Mutating a minibinder against molybdopterin synthase catalytic subunit

The target is the molybdopterin synthase catalytic subunit from Spirochaetota: MKKIILQNEPIDMAQMLHEVESDSDGAVVSFVGKVRKNSRGKNVLHLEYEAYREMARKELAKAADEAEEKWGISNCLVAHRFGRIEVGEASIIIAVSSPHRHEAFLAAQYLIDTVKKKVPIWKKEYYSDGSSWINDKE

The starting binder is: MIELEKKEGDEVILKRDFDDQKTLKEKAKYAKEVMEELAKDNDFKILKIKQIGNDLYFYLKKQ

Every structure and outcome here is a computed prediction, not a measurement.

Round 1 makes N42Q in the binder's helix, where Asn42 rests against target Met55 and hydrogen-bonds to target Glu59. Predicted affinity falls. The variant cannot be placed reliably on the target, so its contacts are unknown. Glutamine keeps the amide but adds a carbon, which may push that group out of reach of its partner.

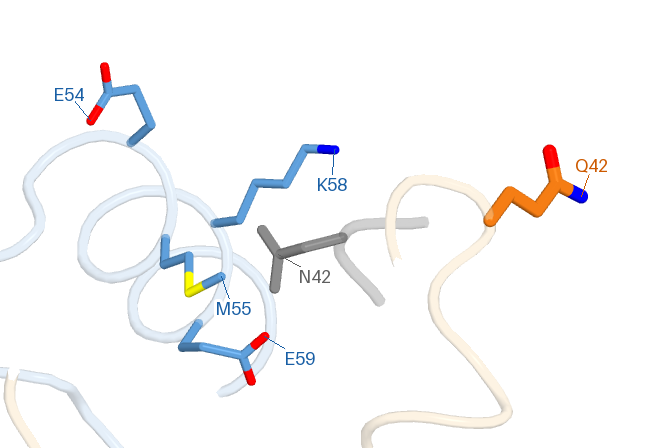
N42Q is overlaid on the earlier pose near target Met55 and Glu59, with the old side chain gray, the new one orange and target residues blue. Throughout, dashed lines are the polar contacts of just the one model drawn; the text counts only contacts that most of the models share.

Round 2 tries V34A, shortening a helix residue that touches target Lys118. The mutation is expected to hurt. No dependable arrangement of the complex emerges, but alanine plausibly covers too little of the lysine's hydrocarbon stem.

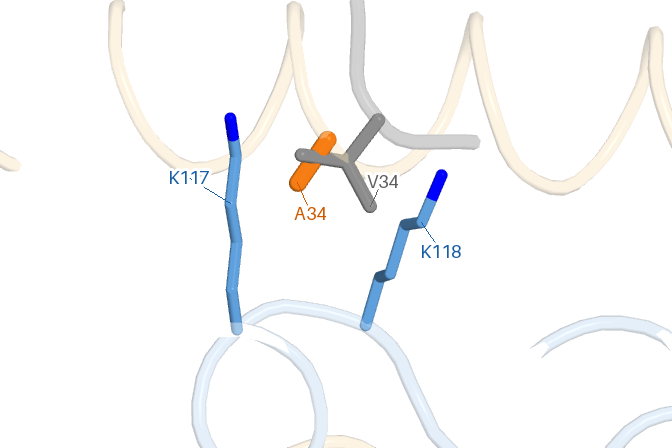
V34A is shown with target Lys117 and Lys118.

In round 3, D19E lengthens a binder loop residue that only grazes target Lys117 and Lys137. Predicted affinity is essentially unchanged, and the starting design remains the running best. Glu19 finds no lasting partner, and some packing by binder Met1, Ile2 and Asp17 disappears. Either acid seems acceptable at this peripheral position.

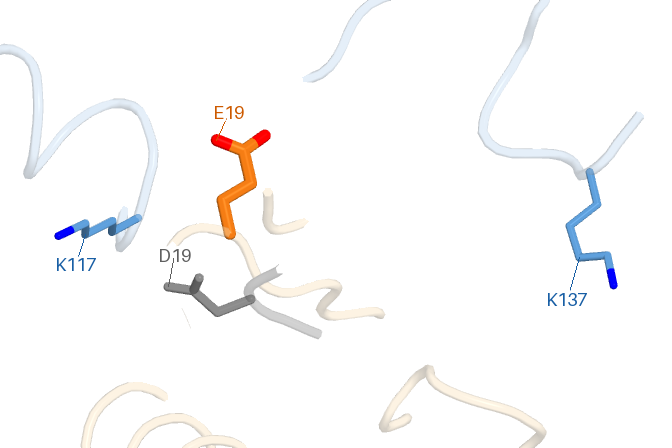
D19E is shown with target Lys117 and Lys137.

Round 4 combines K15Q and E37H. Binder Lys15, on the second strand, has no persistent target contact, while Glu37, on the helix, forms a salt bridge with target Lys62 and lies near target Glu66. The pair is inferior by the score, and its placement is uncertain. Losing the salt bridge could matter, but the two mutations' effects cannot be separated.

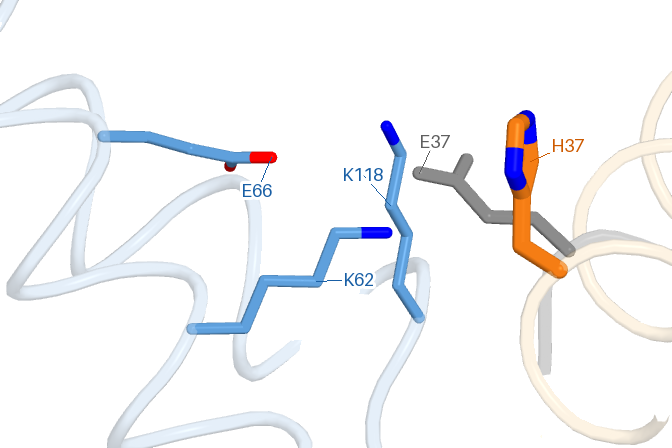
E37H is overlaid on the earlier pose beside target Lys62, Glu66 and Lys118.

Round 5 introduces R16L on the binder's second strand, where Arg16 hydrogen-bonds to the backbone of target Lys117. Predicted affinity drops, with no clear binding mode to inspect. Leucine's side chain cannot donate that bond, though the lost charge or an effect on the binder's own fold could equally be responsible.

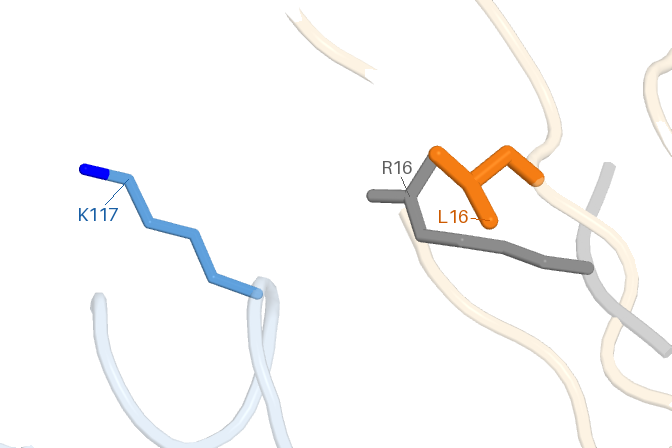
R16L is shown with target Lys117.

Round 6 pairs L4P with D17L. Binder Leu4, on the first strand, lies against target Tyr52 and Trp122; binder Asp17 touches target Lys137 and the similarly charged Asp136. Together the mutations are expected to hurt, and the complex is poorly defined. Proline lacks a backbone amide hydrogen and often disrupts strands, making it a suspect, although this round does not isolate it.

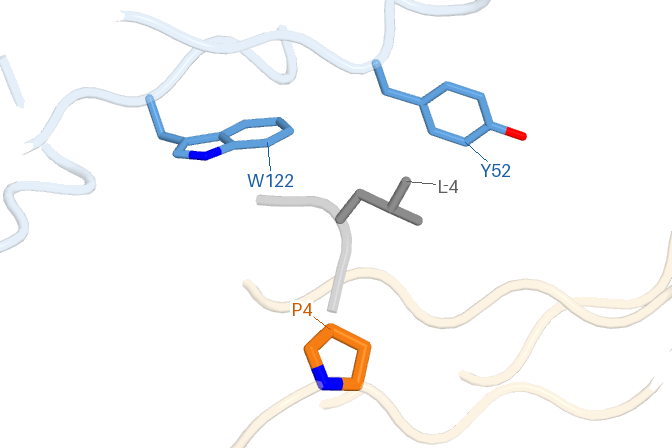
L4P is overlaid on the earlier pose beside target Tyr52 and Trp122.

Round 7 makes E3M on the binder's first strand, where Glu3 contacts target Trp122. Predicted affinity rises, and this variant becomes the running best. Met3 keeps that contact and also reaches target Ile134, while binder Met1 loses target Ile121 and binder Asp17 loses target Lys137. A flexible nonpolar side chain probably suits this hydrophobic patch better than a carboxylate does.

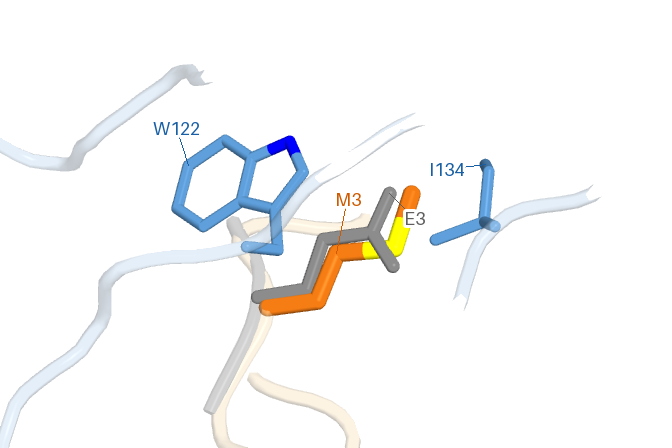
E3M is shown with target Trp122 and Ile134.

With Met3 carried forward, round 8 tests L14V at a second-strand residue that leans on target Met55. Predicted affinity falls steeply. The new contacts cannot be read with confidence, but valine is shorter and may leave a gap beside the methionine.

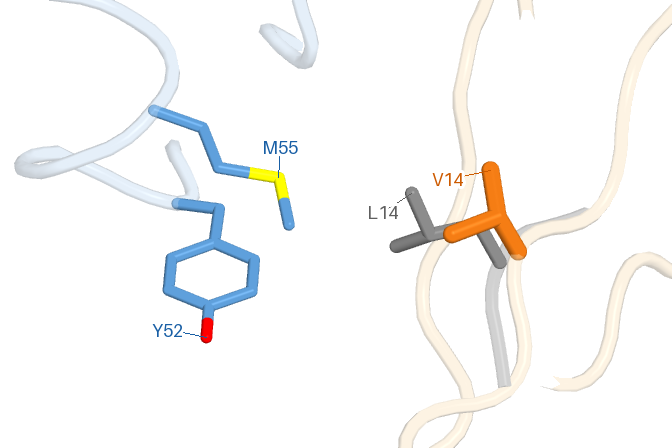
L14V is overlaid on the earlier pose near target Tyr52 and Met55.

Round 9 brings F44W to the binder's third strand, where Phe44 also meets target Met55. By the score, the variant is far inferior to the running best. It has no trustworthy docked position; one possibility is that the larger indole ring crowds a space that fits phenylalanine.

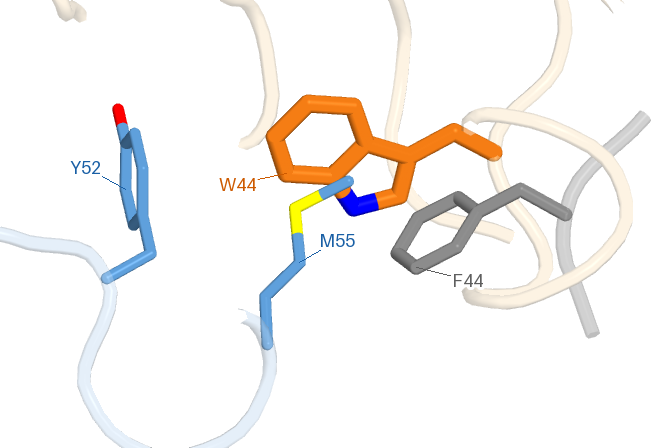
F44W is shown with target Tyr52 and Met55.

In round 10, L4E replaces the binder leucine lying against target Tyr52 and Trp122. This is expected to hurt. Glu4 still touches both rings, while binder Ile2 loses contact with target Val119. The likely cost is pulling a charged group partly out of water without giving it an opposite charge.

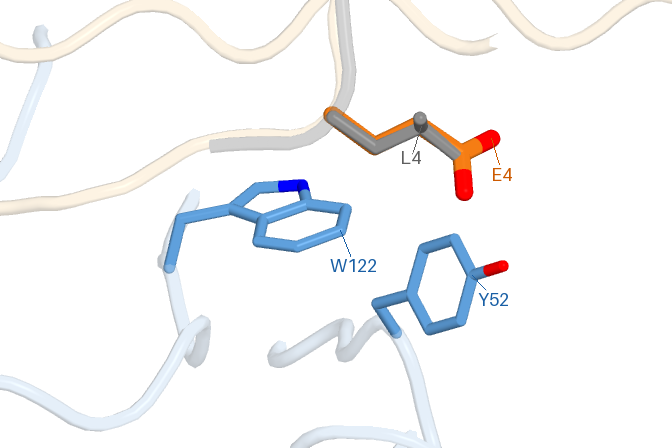
L4E is shown with target Tyr52 and Trp122.

Round 11 applies D17L alone, at the binder aspartate that sits close to target Asp136. Predicted affinity rises sharply, and Leu17 joins Met3 in the running best. The backbones of binder Leu17 and Met1 now hydrogen-bond to target Asn135, and binder Met1 and Met3 reach target Trp133. Binder Arg16 gives up its bond to target Lys117, and binder Ile2 leaves target Val119. Removing the repulsion between acids probably lets this edge settle against the target. It also suggests that proline was the problem in round 6, although that variant lacked Met3.

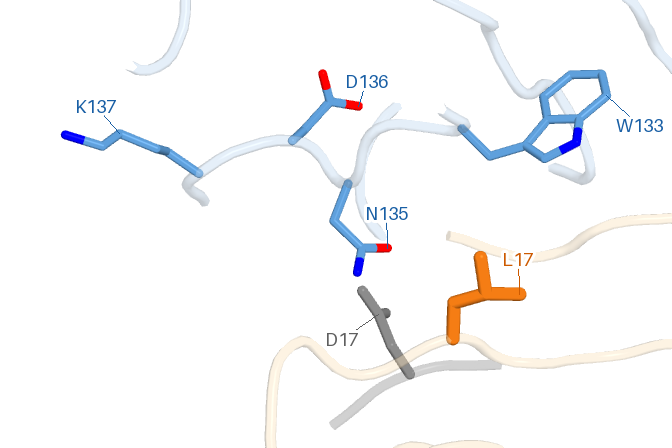
D17L is shown with target Trp133, Asn135, Asp136 and Lys137.

Round 12 places L38K in the binder's helix, where Leu38 contacts target Met55 and Glu59. The mutation is expected to hurt badly, and the binder's position becomes uncertain. Although lysine could in principle pair with the glutamate, burying its charge beside the methionine probably costs more.

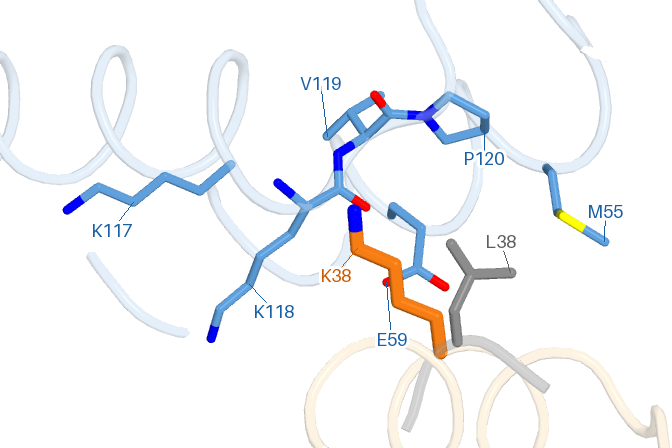
L38K is overlaid on the earlier pose among target Met55, Glu59, Lys118 and Pro120.

Round 13 combines L17V and L38I. Binder Leu17 bonds through its backbone to target Asn135, and binder Leu38 sits against target Met55 and Glu59. The pair is superior by the score, so both enter the running best. Val17 keeps the backbone bond, while Ile38 retains Met55 and trades Glu59 for target Lys118. Binder Val34 gains target Lys117, and binder Asp41 gains a salt bridge to Lys118. Binder Glu37 loses both its bridge to target Lys62 and its proximity to target Glu66. Valine may suit the strand and isoleucine may improve the helix's fit, but neither can be credited alone.

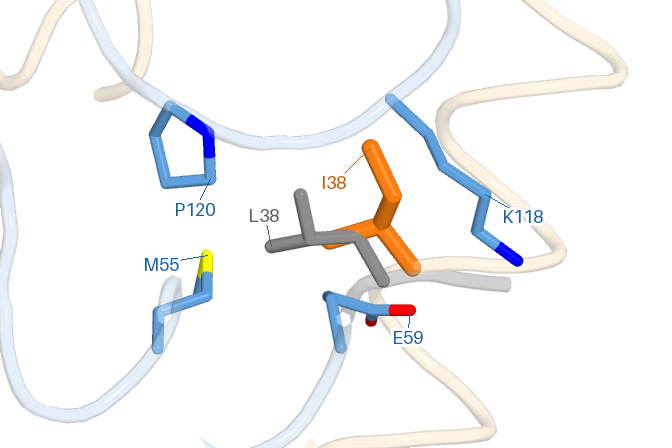
L38I is shown with target Met55, Glu59, Lys118 and Pro120.

Round 14 reverses a helix charge with D41K. Binder Asp41 bridges target Lys62 and Lys118 while lying against the negative target Glu59. Predicted affinity falls a long way. Lys41 pairs with Glu59 but sits near the positive Lys62, and the aspartate's bridges are gone. Binder Glu37 regains its bridge to Lys62, which apparently cannot compensate. The target's lysines seem to matter more here than its glutamate.

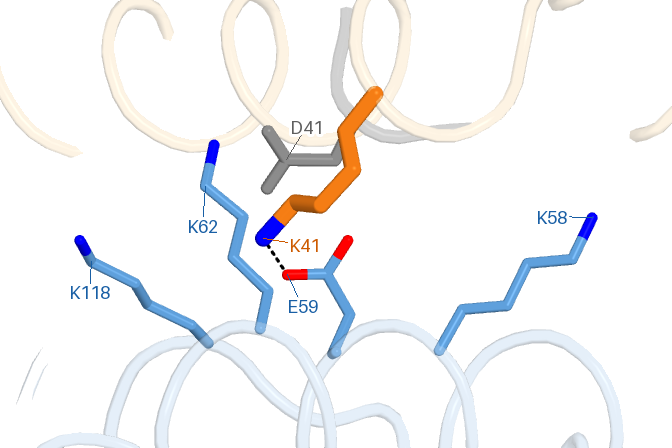
D41K is shown with target Lys58, Glu59, Lys62 and Lys118.

Round 15 makes M3L and D41Q, changing the binder methionine that touches target Trp122 and Trp133 and the aspartate that bridges target Lys62 and Lys118. This variant is far inferior by the score. Leu3 keeps only Trp122, binder Met1 also loses Trp133, and Gln41 touches Lys62 without a salt bridge. Reduced aromatic packing, lost charge pairing or both could explain it.

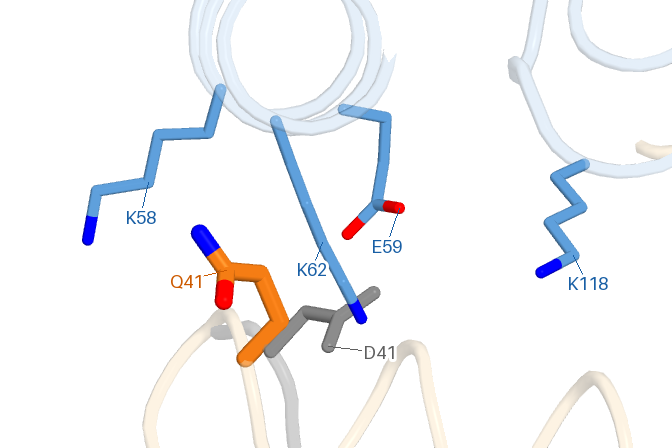
D41Q is shown with target Lys58, Glu59, Lys62 and Lys118.

Round 16 tries D41Y at the same lysine-bridging aspartate. Predicted affinity falls. Tyr41 lies against target Lys58 and Lys62, but this packing seems not to replace a negative charge. As in the previous two rounds, binder Ile38 touches target Glu59 and binder Val34 loses target Lys117, suggesting a shift of the helix.

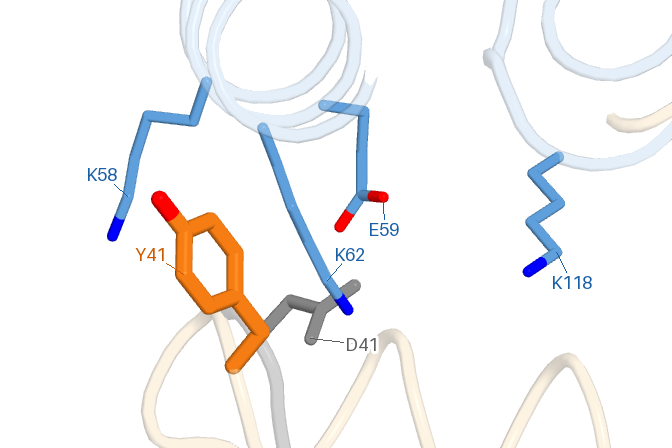
D41Y is shown with target Lys58, Glu59, Lys62 and Lys118.

The overall best design comes from round 13. It carries E3M, D17V and L38I relative to the start, has far higher predicted affinity, and forms a confidently modelled interface. Its sequence is: MIMLEKKEGDEVILKRVFDDQKTLKEKAKYAKEVMEEIAKDNDFKILKIKQIGNDLYFYLKKQ

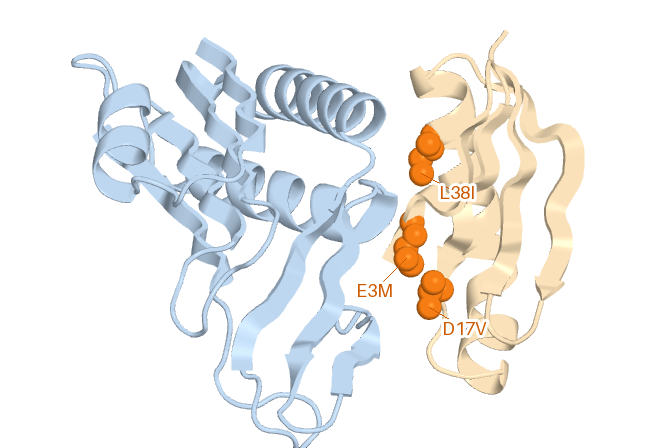
The final complex shows the target in pale blue and the binder in pale orange, with side chains that differ from the start as orange spheres.

For this target, the predictions favor nonpolar side chains along the binder's first strand: Met1 and Met3 against target Trp122 and Trp133, Ile2 against target Lys118 and Pro120, and Leu4 against target Tyr52 and Trp122. Around target Met55 they favor closely fitted binder residues, namely Leu14, Ile38 and Phe44, together with Asn42, which also hydrogen-bonds to target Glu59. Binder Val34 is preferred to alanine beside target Lys117 and Lys118.

The favored charge depends on the neighborhood. Binder position 17 does better with valine or leucine than with an acid near target Asp136, whereas position 41 does best with aspartate facing target Lys62 and Lys118. Binder Glu37 adds salt bridges to target Lys117 and Lys118 in the final model. The predictions argue against putting charge at binder positions 4 and 38, shortening 14 or 34, enlarging 42 or 44, removing the acid at 41, replacing Arg16 with leucine and, less certainly, placing proline in the first strand.